# Nanobody variants against bacterial ribonuclease H

The nanobody covers a mostly helical surface of bacterial ribonuclease H, where alanine, valine and leucine side chains form a nonpolar patch bordered by charged residues. All structures here are predicted, and each outcome reflects a computed assessment of the interface rather than a measurement.

Target sequence: MKSVKLFSDGSCLGNPGAGGWAYILQYGDAIKKASGAEAMTTNNQMELTAAIMGLSALKQPCRVELFTDSEYVVKAISSWLAKWVATDFKGKKNADLWRRYLAAAAPHEIKASWVKGHAGHPQNEECDAMARAAAEAIKG

Starting nanobody: QLQLVESGGGLVQAGGSMRLSCAASRNIRKYYMGWHRQAPGKQRELVAKIVNRITNYADSVKGRFTISRDNTKNTVYLQMNSLKVEDTAVYYCAAEHFVSRETYWGQGTQVTVSS

The predicted pose of the binder on its target:
Amino acid sequence: MKSVKLFSDGSCLGNPGAGGWAYILQYGDAIKKASGAEAMTTNNQMELTAAIMGLSALKQPCRVELFTDSEYVVKAISSWLAKWVATDFKGKKNADLWRRYLAAAAPHEIKASWVKGHAGHPQNEECDAMARAAAEAIKG
Amino acid sequence: QLQLVESGGGLVQAGGSMRLSCAASRNIRKYYMGWHRQAPGKQRELVAKIVNRITNYADSVKGRFTISRDNTKNTVYLQMNSLKVEDTAVYYCAAEHFVSRETYWGQGTQVTVSS
């Protein structure tokens, strides 16, 4: 099983408002990047979408280390999701996106790591720039 | 179109153990998989659920029952230990697709716990 690093970030120019997501997948020297935008979304939705899109781009089962500055995403993957699944997401926002996360994550082994601000990886700074650019491009 | 077939039920003495199996007709990676039970005159209740690596249990069975899955065999298991007479029920395997939410049920297997 390959070990890959997934860097992800979401940005939203209002909450709700125009938003963008981005990821960088890294396996040794191999790098894959992507970004996208949504006209009306939230910060948490874009952060989660970035992780979903990155996981969905993997072609085979992997051991994935996910790096994000989203405490929402990290805490959910590491702890909260177990409780939310038990209650079928009763009273929880973003249930449909979390179900998409479960589908994208199903083949993989995932460890989520929280990245604090500018002290984090350069790849997360790049994801921030890409997500923000995508959000700015769709703002209207 | 997903078919589920339970096996492993039967008669067991209180304090004993039993392992139920649920064989699926296709890949189960993208499904919530679970065990439910229905005692005579009672509503069907969730016993245990497994989603990816996440497991959840009814309070009445925590510490005694363990759900697991083998995706290579498309099979889900329920290991039942320290069985009690009140565990007597028909046990059903269930699957719910993550995205479509379409739900499938097996035919059930009887578990009878005698004192």
């Amino acid at each position: 099983m390959k070990s890959v690093k997934l860097f992800s970030d979401g940005s939203c120019l209002g909450n709700p408002g125009a938003g963008g997501w981005a990821y960088i997948l890294q396996y040794g020297d191999a790098i894959k990047k992507a970004s996208g935008a949504e006209a009306m979304t939230t910060n948490n939705q874009m952060e989660l979408t970035a992780a979903i899109m990155g996981l969905s781009a993997l072609k085979q089962p992997c051991r994935v280390e996910l790096f994000t500055d989203s405490e929402y995403v990290v805490k959910a993957i590491s702890s909260w999701l177990a409780k939310w699944v038990a209650t079928d997401f009763k009273g929880k926002k973003n249930a449909d996106l979390w179900r998409r996360y479960l589908a994208a994550a199903a083949p993989h082994e995932i460890k989520a790591s929280w990245v604090k601000g500018h002290a984090g990886h350069p790849q997360n700074e790049e994801c921030d720039a890409m997500a923000r650019a995508a959000a700015e491009a769709i703002k209207g | 179109q997903l078919q589920l077939v339970e096996s492993g039920g039967g008669l067991v003495q209180a304090g004993g153990s039993m392992r139920l199996s649920c064989a699926a007709s296709r890949n189960i990676r993208k499904y919530y998989m679970g065990w439910h039970r229905q005692a005579p005159g009672k509503q069907r209740e969730l016993v245990a659920k497994i989603v990816n690596r996440i497991t959840n249990y009814a309070d009445s069975v925590k510490g005694r029952f363990t759900i697991s899955r083998d995706n290579t065999k498309n099979t889900v298991y329920l290991q039942m230990n320290s069985l009690k007479v009140e565990d007597t029920a028909v046990y059903y395997c269930a699957a719910e697709h993550f995205v479509s939410r379409e739900t499938y049920w097996g035919q059930g297997t009887q578990v009878t716990v005698s004192s």

Numbering is sequential along each chain and follows no antibody scheme. Every mutation is in the binder, and each trial is compared with the reference, the best design so far.

## Trial 1: N52M

N52M underperforms the starting design in silico. In CDR2, N52 hydrogen-bonds to the backbone of target L102 and rests against target A106. Methionine is longer and lacks the amide that makes this bond, which may explain why the variant cannot be placed confidently on the target.

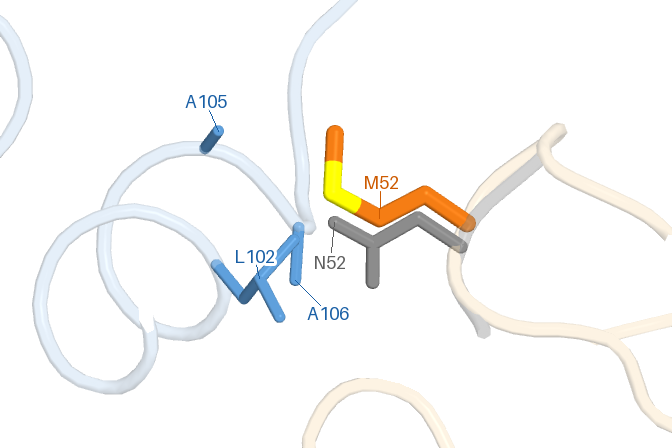
N52M is shown near target L102, A105 and A106, with the old side chain gray, the new one orange and target residues blue. Here and below, any dashes link polar atoms that lie close in one sampled model; a bond that most other predictions lack is treated as absent in the text.

## Trial 2: F98E

F98E is computed to be unfavorable. The CDR3 phenylalanine lies against target L102 and A103, whereas the glutamate variant has no reliable pose. Placing a charge on this nonpolar surface is probably costly.

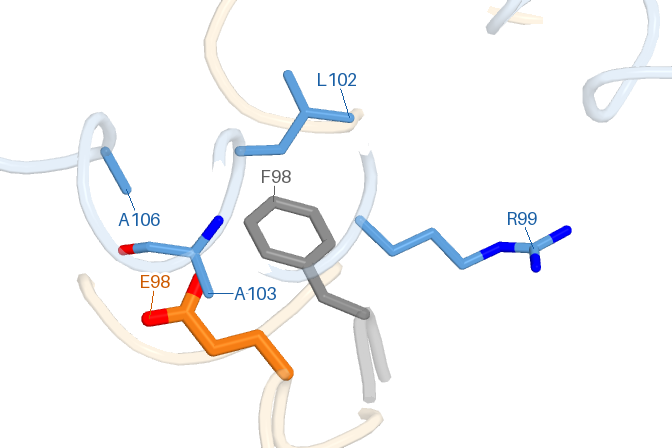
F98E is shown with target R99, L102, A103 and A106.

## Trial 3: Y32F

Y32F is neutral in silico and is not kept. The CDR1 tyrosine hydrogen-bonds to target R99 and contacts both R99 and L102. Phenylalanine gives up the bond and sits against target V85 and L102, apparently an even trade.

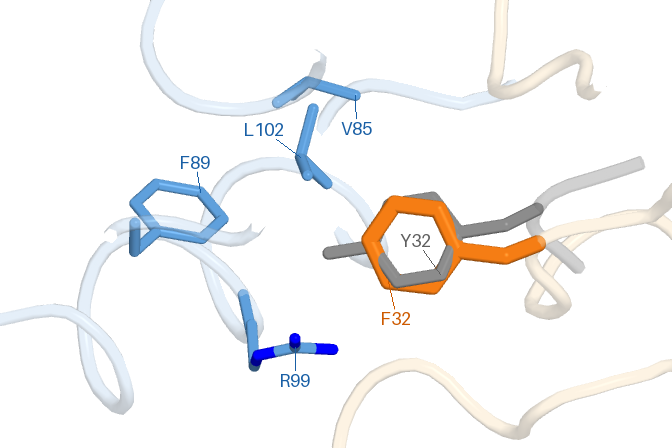
Y32F is shown with target V85, F89, R99 and L102.

## Trial 4: R53Y and I54L

Together, R53Y and I54L underperform the reference in silico. In CDR2, R53 forms a salt bridge with target E109, and I54 meets target L81 and A82. The variant's placement is uncertain, and either the lost charge or the altered branching could be responsible.

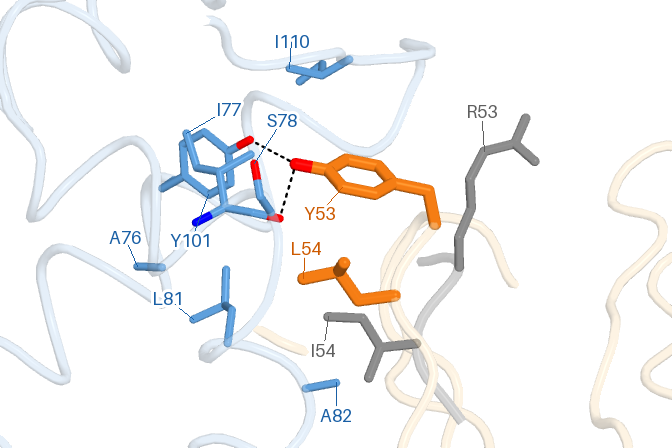
R53Y and I54L are shown with target A76, I77, S78, L81, A82, Y101 and I110.

## Trial 5: Y32H

Y32H performs about as well as the reference in silico and is set aside. Histidine makes no consistent target contact, suggesting that the tyrosine's interactions with target R99 and L102 contribute little in this background.

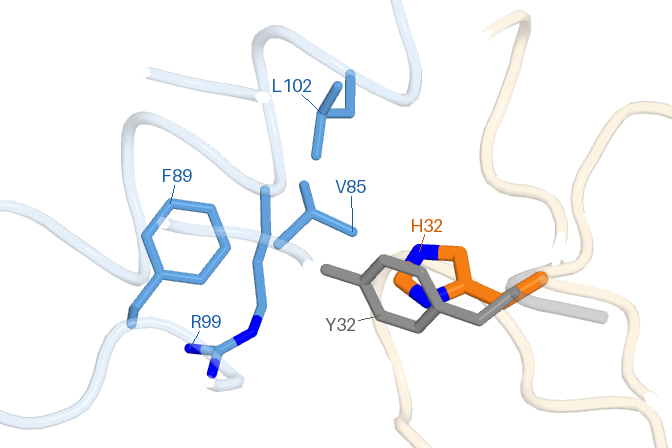
Y32H is shown with target V85, F89, R99 and L102.

## Trial 6: N56D and R101K

The combination of N56D and R101K is computed to be unfavorable. N56 in CDR2 hydrogen-bonds to the backbone of target A82 and touches target A86. R101 in CDR3 forms a salt bridge with target D88 while lying against the like-charged target R99. No dependable pose emerges for the variant. An acid beside the helix or lysine's shorter reach might be the cause, but the trial does not separate them.

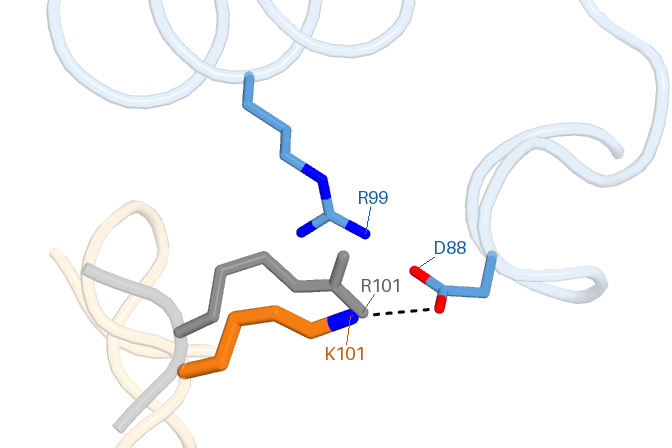
R101K is shown with target D88 and R99.

## Trial 7: F98L

F98L outperforms the reference in silico by a wide margin and is carried forward. Leucine preserves the contacts with target L102 and A103, and its backbone hydrogen-bonds to target R99. Binder Y32 also shifts from target L102 to V85. The smaller nonpolar side chain may let CDR3 settle more closely against the helix.

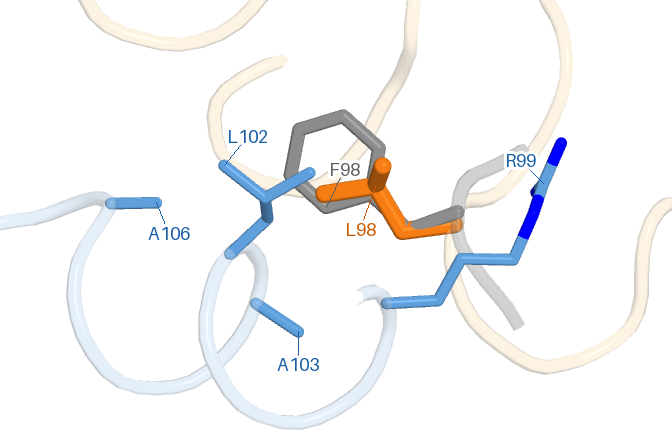
F98L is shown with target R99, L102, A103 and A106.

## Trial 8: Y32D

Against the new reference, Y32D is computed to be unfavorable. The tyrosine now leans on target V85, while aspartate finds no stable partner. Because histidine loses contact without penalty in the starting background, the cost may come from the added charge, or from a greater role for the ring alongside binder L98.

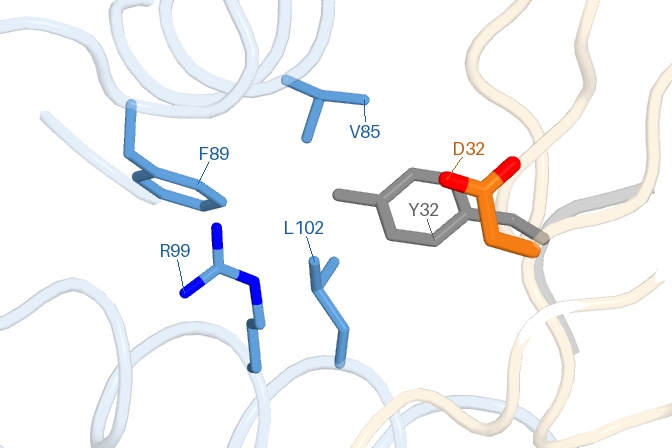
Y32D is shown with target V85, F89, R99 and L102.

## Trial 9: R29F

R29F is computed to be neutral and is not retained. The CDR1 arginine touches P107 in a target loop. Phenylalanine reaches target A106 as well, but binder K30 loses contact with target A103, and these changes may cancel.

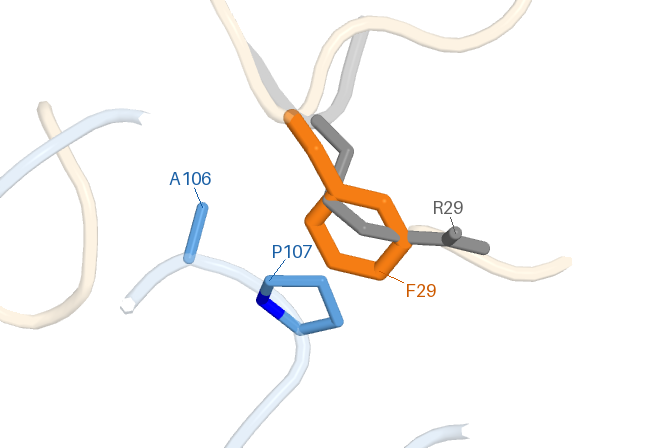
R29F is shown with target A106 and P107.

## Trial 10: N52L

In silico, N52L underperforms the reference. Leucine keeps the contacts with target L102 and A106 and adds A105, but its side chain cannot hydrogen-bond to the L102 backbone. The extra nonpolar contact does not seem to repay that loss.

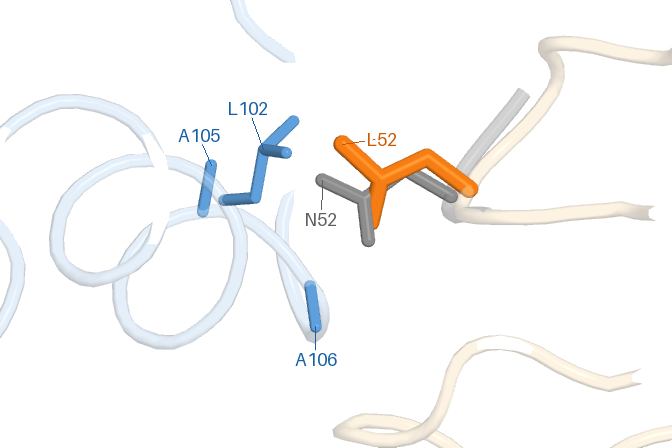
N52L is shown with target L102, A105 and A106.

## Trial 11: K30N

K30N leaves the computed outcome essentially unchanged, so lysine stays. This CDR1 residue rests on target A103, whereas asparagine only grazes target A103 and A106. The lysine contact therefore appears to matter little.

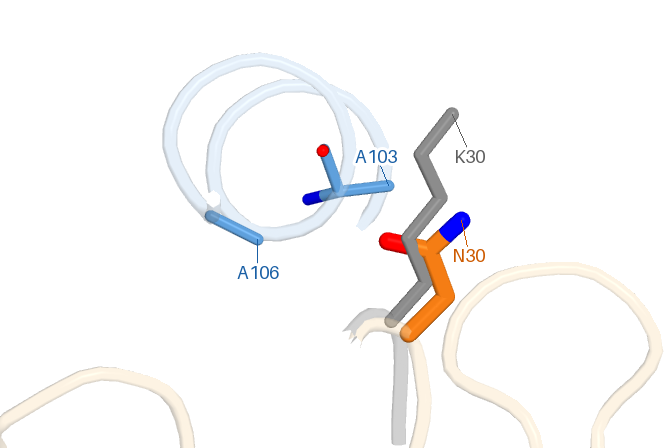
K30N is shown with target A103 and A106.

## Trial 12: Y32F

Y32F, now made alongside binder L98, is computed to be favorable and joins the reference. The ring stays on target V85 and also meets target R99. The same mutation is neutral in trial 3, so the benefit of removing the hydroxyl seems to depend on how L98 seats the interface.

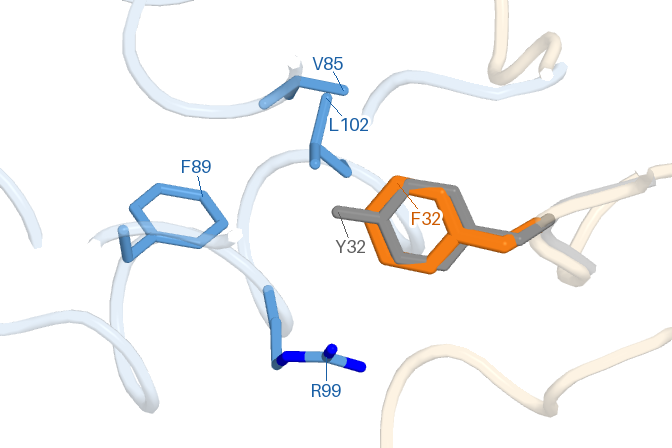
Y32F is shown with target V85, F89, R99 and L102.

## Trial 13: R29I and N56V

R29I and N56V jointly outperform the reference in silico, and both are kept. Binder I29 touches target A106 and P107, as the arginine does in this reference. Binder N56 here contacts target A86 and hydrogen-bonds to its backbone, while valine forgoes the bond and covers target V85 and A86. Both branched side chains plausibly suit their nonpolar surroundings, although neither can be credited alone.

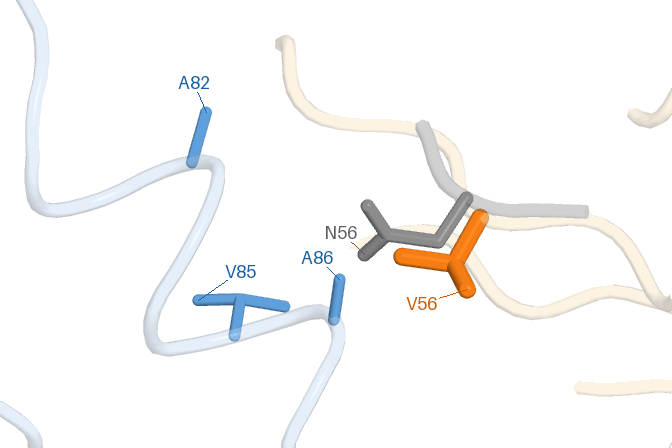
N56V is shown with target A82, V85 and A86.

## Trial 14: N52L and V99D

N52L with V99D is computed to be strongly unfavorable. Leucine again exchanges the hydrogen bond to target L102 for nonpolar contact with L102, A105 and A106. In CDR3, V99 lies against target R100, but aspartate only brushes target R100 and A103, forming no salt bridge. The drop exceeds that for N52L alone, hinting at a cost from V99D, though the references differ.

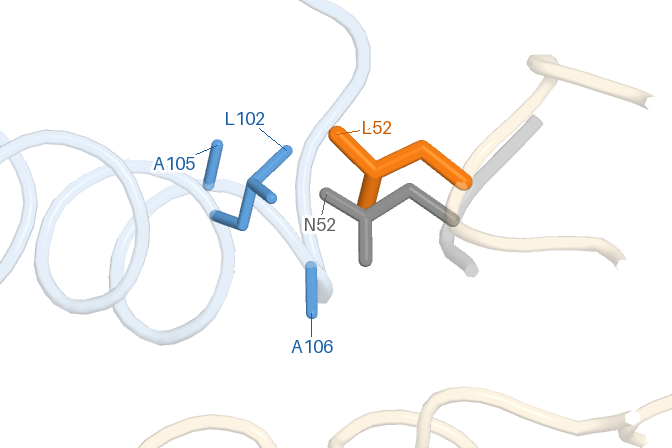
N52L is shown with target L102, A105 and A106.

## Trial 15: N52L and L98F

The variant with N52L and L98F underperforms heavily in silico. Binder L52 touches target L102 and A106 without the backbone bond, and binder V56 loses target V85. New contacts between binder F32 and target L102, and a salt bridge between binder R101 and target D88, do not compensate. Like leucine, binder F98 contacts target L102 and A103, so any cost there probably reflects shape, in line with trial 7.

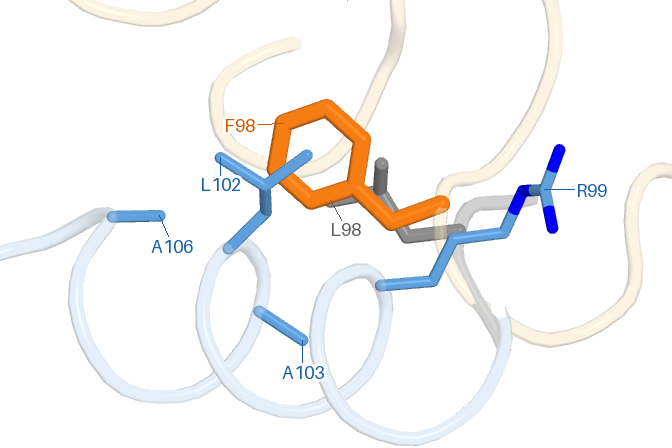
L98F is shown with target R99, L102, A103 and A106.

## Trial 16: N52F and V56D

Pairing N52F with V56D is computed to be highly unfavorable. Phenylalanine meets target L102 and A106 but lacks the hydrogen bond, while aspartate keeps target A86 and loses V85. The disturbance spreads through CDR2: K49 moves from target V85 to A86, R53 loses its salt bridge to target E109, and I54 leaves target L81. Added bulk, added charge or both may displace the loop.

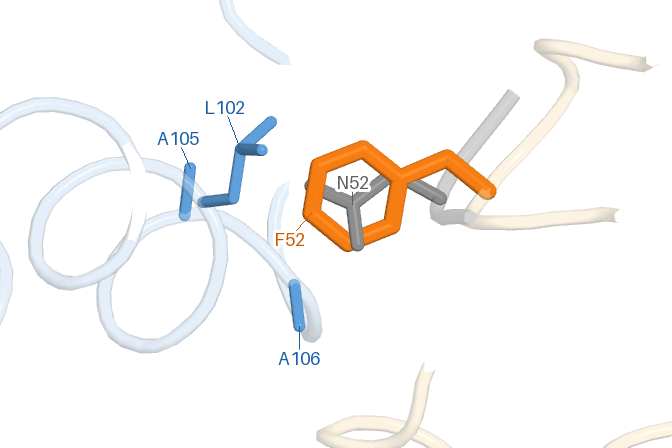
N52F is shown with target L102, A105 and A106.

## The design with R29I, Y32F, N56V and F98L

The best design overall is the reference set in trial 13. It far outperforms the starting nanobody in silico, and its interface is predicted with confidence.

Final sequence: QLQLVESGGGLVQAGGSMRLSCAASRNIIKYFMGWHRQAPGKQRELVAKIVNRITVYADSVKGRFTISRDNTKNTVYLQMNSLKVEDTAVYYCAAEHLVSRETYWGQGTQVTVSS

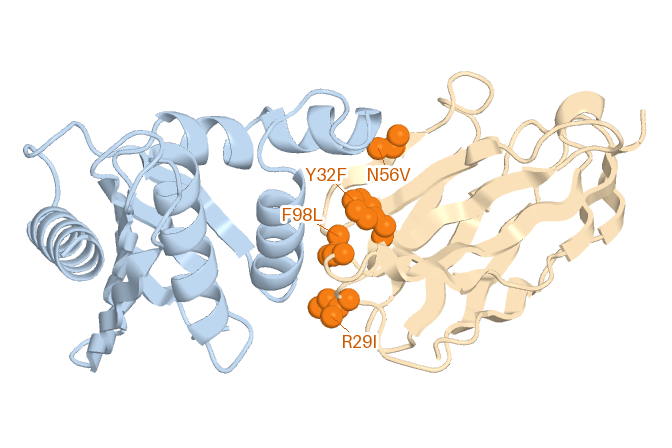
The whole final complex is shown with the target pale blue, the binder pale orange and the side chains that differ from the start as orange spheres.

## What this target wants from a binder

The predictions favor nonpolar side chains of suitable size over the target's helices. Leucine at binder position 98, against target L102 and A103, gives the clearest gain, and with it phenylalanine is preferred at position 32, beside target V85. Binder V51, I54 and V56 collectively cover target L81, A82, V85, A86 and L102, while binder I29 reaches target A106 and P107. I29 and V56 are supported only as a pair, and V51 is untested.

Within this nonpolar interface, the predictions favor keeping asparagine at binder position 52, where it bonds to the target L102 backbone. Every variant with methionine, leucine or phenylalanine there underperforms in silico. Binder R53, paired with target E109, also appears worth keeping, although no trial isolates it.

The models disfavor acidic side chains at binder positions 32 and 98, and possibly at 56 and 99, where they are tested only in combination. Overall, predicted binding is best served by well-fitted nonpolar contact that leaves the hydrogen bond from binder N52 intact.